The target is a DUF1694 domain-containing protein from Floricoccus, and the sequence used here may be a single domain of it. The site pairs an exposed β-strand with nearby helices and loops, offering a partner both backbone hydrogen bonds and side-chain contacts.

Target sequence: METNLKNRIDMAANGEHRFNPDEQRKYLNTFRERVILIITYDDCMKKEVLSSFDKILEDIQSKYDDITVKINGTLPDDISMAYVKKAKDHNAAVTIVAEPWESTVFGIIIHSSKAVNIEHCDIYDQYKDILTTRETIKKKKESLWKKIFG

The starting design is a 94-residue minibinder: GPFTRVSLTFQKVDGKQRFRVTVERDLDALVAFEVRLTIGDSSSSRRVDDSDIDPDETEQSLDWTLADFPGLADVDDDAFIVPRIRFLPPRRRR

In silico complex, binder last:
């Protein structure tokens, strides 16, 4: 394990490194350039988001390698466990960030191990059509959701 | 707490379920600490003593597999398992 302080000194001396720790902390300890999808804390609570997550994760996995799902550890346990299970069922790596930065508004981040440089990462920007087509299924899933989590 | 970052990562490595706890300490971080993972009634702990801490390193990772938990060595590595994390209090100085 390389020393964090020594790496910071070497980086500052060379003047070539990213020095925005608030940005990385905002993105659940993820370099911004590696982020593929963002789901805000509040959006993680929405039933249409949870119900669409499987299809969205499958689509991302068809386009990118080495997918990790990072989950804000302050999400309600039943919500976070549902996302953990879905990510594991799809064989994605899962990381729970137990003490996230206080100022983050993000609940879930899906990222690659490589820079992907995606400009518009919010789930409603990338998957608007899937989410809006779910209104009828949302009512049916709400009933099933109550049985599963109620 | 005394740590600026705490995360729990689930990954299957060579067919084995790995649980990795990663901590990053504050500049004034505790010199020694202990982490306990619990799965149901089974627990396993890792301790980092003063002699094991490199003062130039702020990040530590601790790894477990199911074999580290009493009675869970033969559990399917594909089973859905989410351990609970607890940091145990540092030893008090006398």
């Amino acid at each position: 394990m390389e020393t964090n302080l020594k790496n910071r000194i070497d980086m500052a001396a060379n003047g070539e490194h990213r020095f925005n720790p608030d940005e990385q902390r905002k993105y659940l300890n993820t370099f911004r350039e590696r982020v593929i999808l963002i789901i805000t804390y509040d959006d993680c609570m929405k039933k249409e988001v949870l119900s669409s997550f499987d299809k969205i994760l499958e689509d991302i996995q068809s386009k990118y390698d080495d997918i990790t799902v990072k989950i804000n550890g302050t999400l309600p346990d039943d919500i976070s466990m549902a996302y953990v299970k879905k990510a594991k069922d799809h064989n994605a790596a899962v990381t729970i960030v137990a003490e996230p930065w206080e100022s983050t508004v993000f609940g879930i981040i899906i990222h690659s191990s490589k820079a992907v440089n995606i400009e518009h990462c919010d789930i409603y920007d990338q998957y608007k059509d899937i989410l809006t087509t779910r209104e009828t299924i949302k009512k049916k899933k709400e009933s099933l959701w109550k049985k599963i989590f109620g | 707490g005394p740590f600026t970052r705490v995360s729990l990562t689930f990954q299957k490595v060579d067919g084995k379920q790995r649980f990795r706890v990663t901590v990053e300490r504050d500049l004034d971080a505790l010199v020694a600490f202990e982490v306990r993972l619990t799965i149901g009634d089974s627990s396993s702990s890792r301790r980092v003593d003063d002699s094991d801490i490199d003062p130039d390193e702020t990040e530590q990772s601790l790894d477990w597999t199911l074999a580290d938990f009493p009675g869970l060595a033969d559990v399917d590595d594909d089973a859905f398992i989410v351990p609970r994390i607890r940091f145990l209090p540092p030893r008090r100085r006398r």

The binder's first strand lies alongside the target strand that runs from V94 to A98, with binder V6, L8 and F10 making backbone hydrogen bonds to target A98, I96 and V94, respectively. Binder F80 and V82 rest against a target helix carrying M81, V84, K85 and K88, while binder R5 reaches target N29.

Every structure and every verdict on binding here is computed, and none is measured. Each trial makes one substitution in the baseline, meaning the best design so far.

## Trial 1: Q60F

Binder Q60, in the fifth strand, has no consistent contact with the target. Replacing it with phenylalanine gives a design that is far inferior by the score, and the calculation cannot place it on the target with confidence. The contacts do not explain this, although an effect on the binder's own fold is possible.

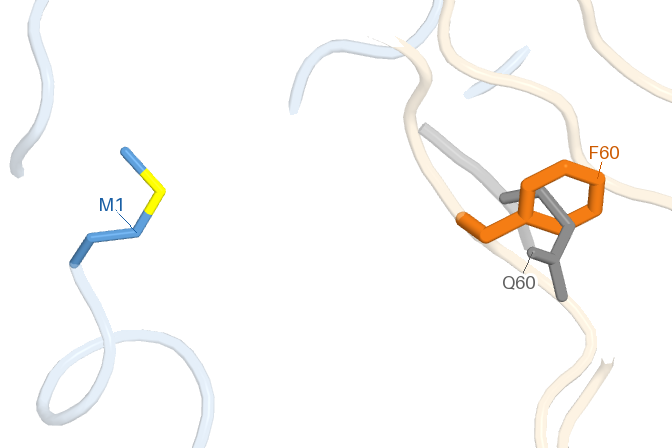
Q60F near target M1, with the old side chain in gray, the new one in orange and target residues in blue. Each close-up shows one of several predicted models, with close polar atoms joined by dashes; the text goes by what most predictions agree on, which may be fewer bonds.

## Trial 2: V82P

In the binder's sixth strand, V82 leans against target M81. Proline here is predicted to bind more weakly. It still reaches M81, but the binder moves and the backbone of neighboring I81 loses its hydrogen bond to target K88. Proline restricts the backbone and lacks an amide hydrogen, so it probably suits this strand less well than valine does.

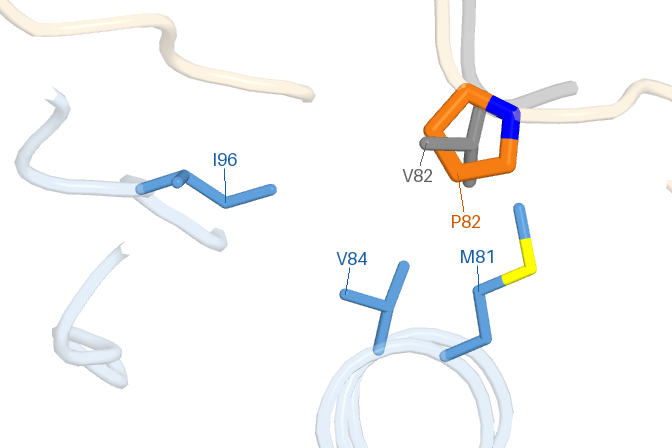
V82P with target M81, V84 and I96.

## Trial 3: T9R

Binder T9 sits in the first strand and hydrogen-bonds to target T95. The calculation strongly disfavors arginine in its place, and no reliable binding arrangement emerges. Threonine is short, favors strands and can bond to a partner directly across from it, a role that a long, flexible, charged side chain may fill poorly.

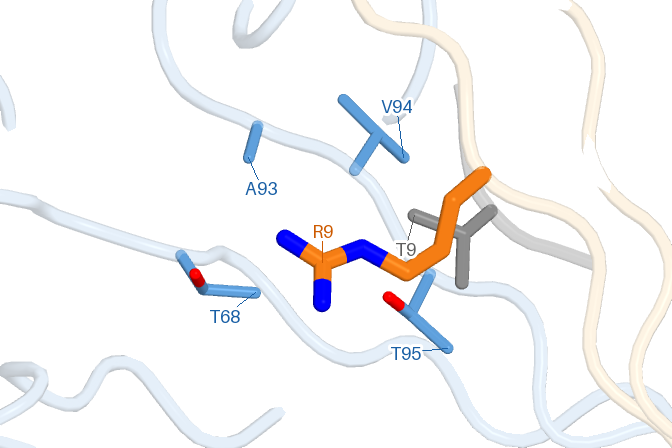
T9R laid onto the baseline pose, with target T68, A93, V94 and T95.

## Trial 4: F3L

F3, in the loop at the binder's N-terminus, only grazes target E99. With leucine there, the design is predicted to bind much more weakly, and its position on the target becomes uncertain. So faint a contact hardly accounts for so large a drop, and the cause is unclear.

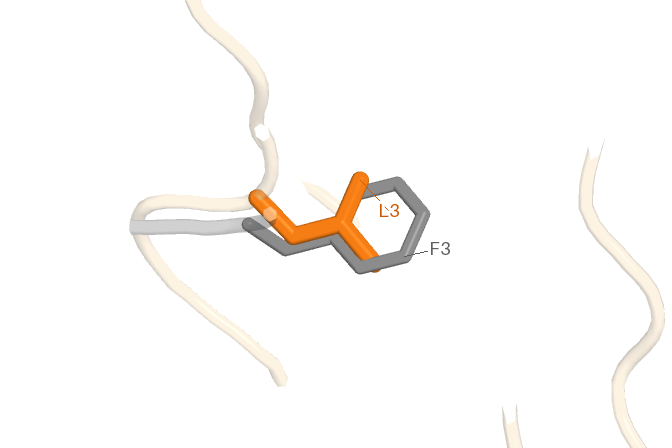
F3L, with no target residue close enough to be drawn.

## Trial 5: F10L

Binder F10 makes a backbone hydrogen bond to target V94 and lays its ring against V94 and I96. Leucine keeps the position hydrophobic but makes it smaller. By the score the variant is far inferior, and it yields no trustworthy complex. The likely inference is that this patch needs the broad surface of the ring as well as its nonpolar character.

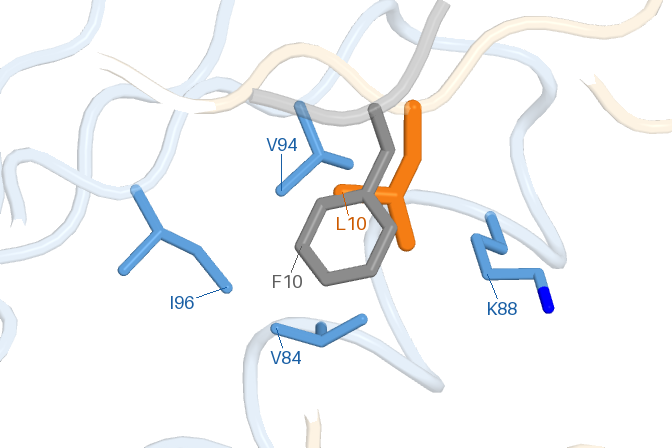
F10L among target V84, K88, V94 and I96.

## Trial 6: F10I

The same phenylalanine, resting on target V94 and I96, now becomes isoleucine, a branched residue common in strands. The calculation disfavors it. The backbone bond to V94 survives, but the side chain no longer packs against either residue. The binder also shifts, drawing its V6 away from target A98 and its F80 away from target V84 and K85. The ring seems to help seat the binder beyond its own immediate patch.

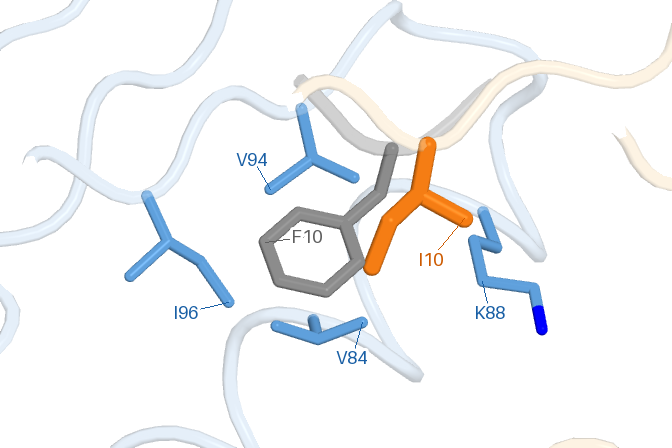
F10I with target V84, K88, V94 and I96, the old binder laid onto the new pose.

## Trial 7: T4V

Near the start of the binder's first strand, T4 brushes target E99. Valine has nearly the same shape, with a methyl group in place of the hydroxyl. This design is predicted to bind much more tightly, and it becomes the baseline.

V4 nestles against target P100, and the binder settles into a new position. Binder P2 now lies against target W101 and hydrogen-bonds to it through the backbone, while binder F3 meets target R25. In exchange, binder V6 loses its packing with target A98, and binder F80 and I81 lose their contacts with K88. A fully nonpolar side chain probably suits the proline ring better and helps anchor the whole N-terminal segment.

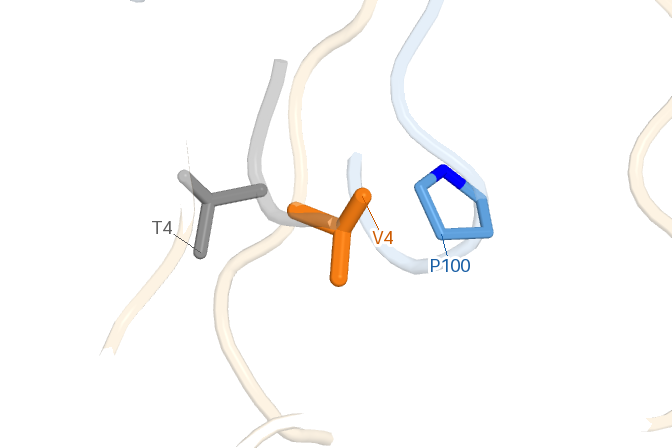
T4V beside target P100.

## Trial 8: V82R

Arginine is tried at binder V82, the residue that sits against target M81. The result is far inferior by the score, with no dependable placement of the binder. A long, charged side chain is probably a poor partner for methionine. Together with the proline result, this suggests that the position prefers a compact, nonpolar residue that is comfortable in a strand.

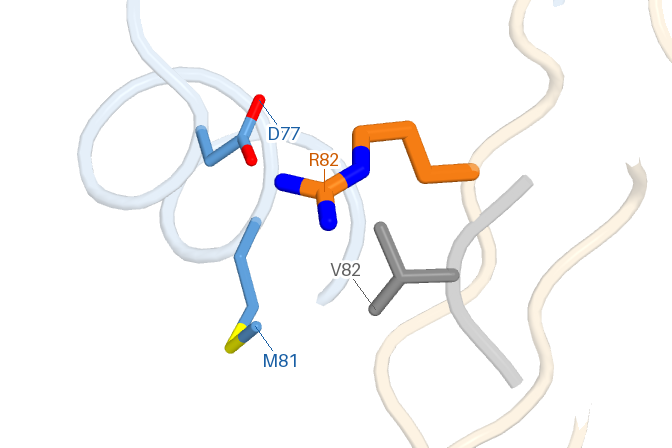
V82R laid onto the baseline pose, with target D77 and M81.

## Trial 9: R5Y

In the current baseline, binder R5 hydrogen-bonds to target N29, forms a salt bridge with E99 and lies against N29, V97 and E99. It also sits close to the like charge of target R25. A change to tyrosine is disfavored by the calculation.

Y5 hydrogen-bonds to the backbone of target L28 and N29 and touches L28, N29, V97 and E99. However, it cannot form the salt bridge, and binder P2 no longer packs against target W101. Those losses appear to outweigh both the new contacts and any relief from repulsion by R25.

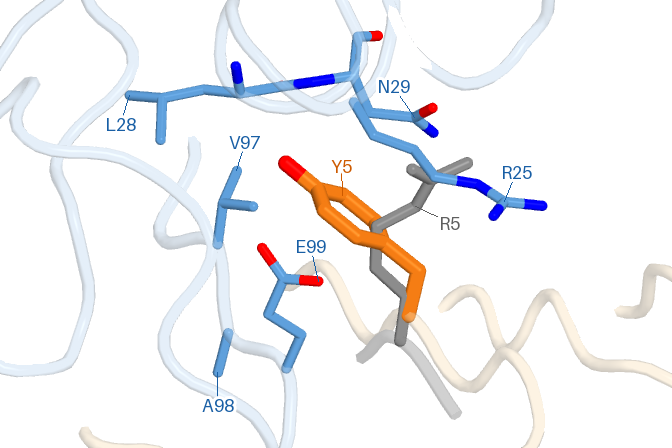
R5Y with target R25, L28, N29, V97, A98 and E99.

## Trial 10: V4G

Glycine removes the side chain that binder V4 places against target P100. Predicted binding is weaker. G4 only skims E99 and P100, binder P2 loses its hydrogen bond to target W101, and binder F3 leaves target R25. Binder R5 picks up contacts with target R25 and S103, evidently without making up the difference. With both threonine and glycine trailing valine, nonpolar contact with P100 looks like the useful feature, though glycine's flexibility may also loosen the strand.

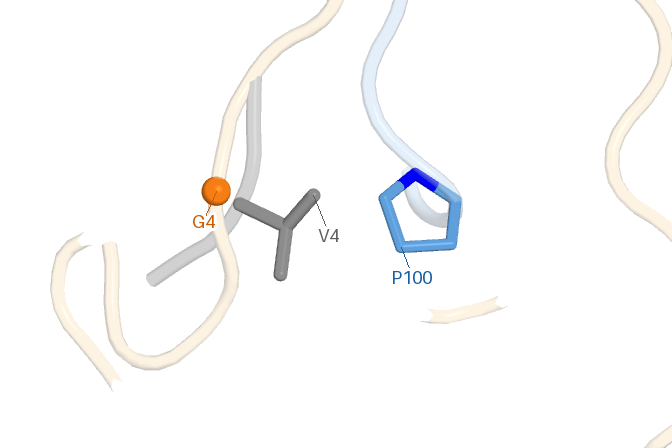
V4G beside target P100.

## Trial 11: S7E

Binder S7, midway along the first strand, makes only glancing contact with target N29, T95, I96 and V97. The glutamate variant is superior by the score and takes over as the baseline, keeping valine at position 4.

E7 hydrogen-bonds to N29 and lies against T95 and V97. The gain probably comes from reach: glutamate's methylene groups cover the target strand, while its carboxylate finds a polar partner that serine is too short to engage well.

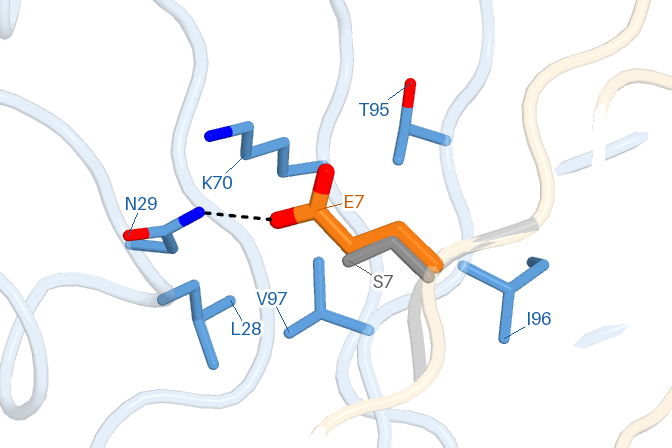
S7E with target L28, N29, K70, T95, I96 and V97.

## Trial 12: L8F

Binder L8 contributes a backbone hydrogen bond to target I96. Enlarging it to phenylalanine is strongly disfavored by the calculation.

F8 keeps that bond and adds side-chain contact with I96, and a salt bridge appears between binder D78 and target K85. But the binder is displaced, breaking the hydrogen bonds from its P2 to target W101 and from its R5 to target N29. The ring may be too bulky for this spot, gaining local contact at the expense of the wider fit.

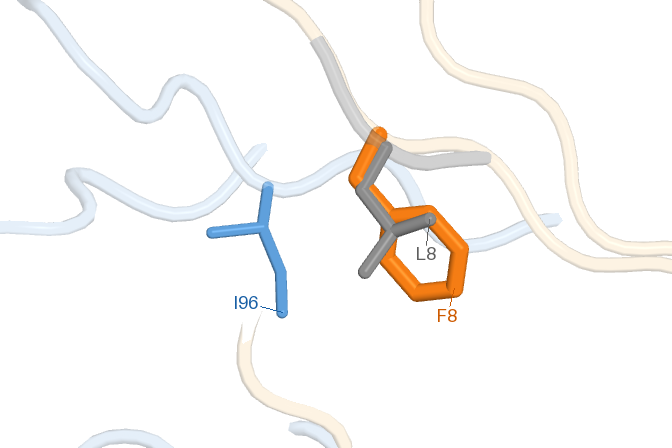
L8F beside target I96.

## Trial 13: F10I

Isoleucine is tried again at binder position 10, now in the design carrying T4V and S7E. Here F10 touches target V84 and K88 as well as V94 and I96. The variant is predicted to bind far more weakly.

I10 retains only the backbone bond to V94. As the binder moves, its V6 and L8 gain contact with target A98 and I96, but its P2 and F3 come away from target W101 and R25. The drop is larger than in trial 6, perhaps because the ring now bridges the target's strand and helix, and the N-terminal contacts depend on that seating.

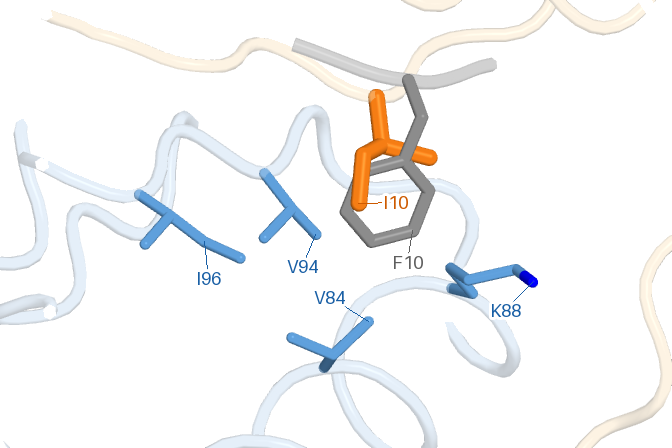
F10I among target V84, K88, V94 and I96.

## Trial 14: R84Y

R84, in the binder's sixth strand, rests against target D77 and forms a salt bridge with it. With tyrosine instead, the design is inferior by the score. Y84 still touches D77, but the charge pairing is gone, and binder F80 loses contact with target V84. As at position 5, an aromatic ring seems unable to stand in for a positive charge facing an acidic residue.

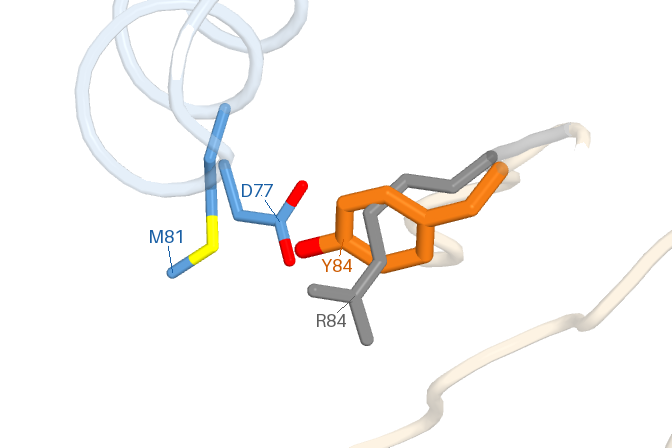
R84Y with target D77 and M81.

## Trial 15: F10L

Leucine also returns at binder position 10, replacing the ring that spans target V84, K88, V94 and I96. The calculation disfavors it heavily and again finds no convincing way to seat the binder. The gains at positions 4 and 7 apparently cannot compensate for a smaller side chain here.

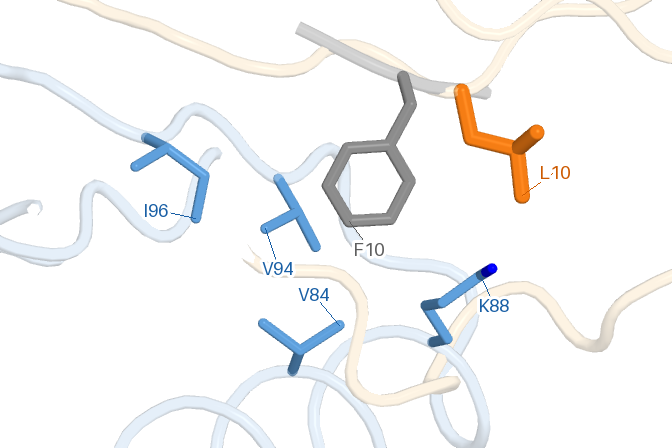
F10L laid onto the baseline pose, with target V84, K88, V94 and I96.

## The final design and what the target wants

The best design overall is the one from trial 11, carrying T4V and S7E. It is predicted to bind much more tightly than the starting design, and its interface is modelled with confidence.

Final sequence: GPFVRVELTFQKVDGKQRFRVTVERDLDALVAFEVRLTIGDSSSSRRVDDSDIDPDETEQSLDWTLADFPGLADVDDDAFIVPRIRFLPPRRRR

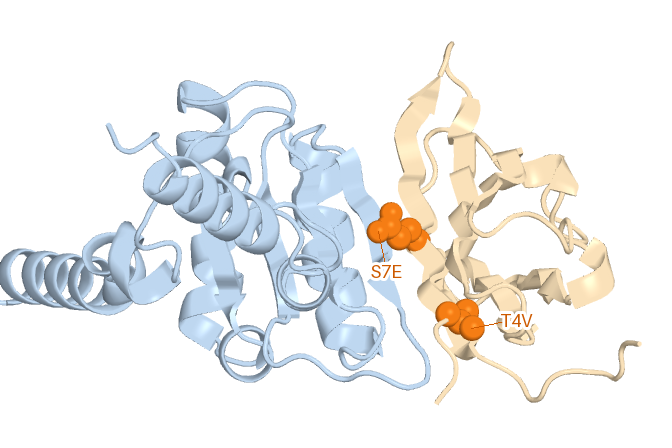
The final complex, with the target in pale blue, the binder in pale orange and the side chains that differ from the start as orange spheres.

The predictions favor a binder that pairs a strand with the target's exposed one, through backbone bonds from binder positions 6, 8 and 10. Along that strand, they favor valine at 4 against target P100, arginine at 5 for E99 and N29, glutamate at 7 reaching N29, and threonine at 9 opposite T95. The best-supported preference is for phenylalanine at 10, covering target V84, K88, V94 and I96.

On the binder's sixth strand, they favor a compact nonpolar residue at 82 against target M81 and a positive charge at 84 for D77. Binder P2, F80, I85 and F87 also touch the target, but their preferences are untested.

The calculations argue against a smaller aliphatic residue at 10, a bulky ring at 8, glycine at 4, arginine at 9 or 82, proline at 82, and tyrosine in place of either salt-bridging arginine. They also favor keeping binder F3 and Q60, where the substitutions tried are costly for reasons the contacts do not reveal.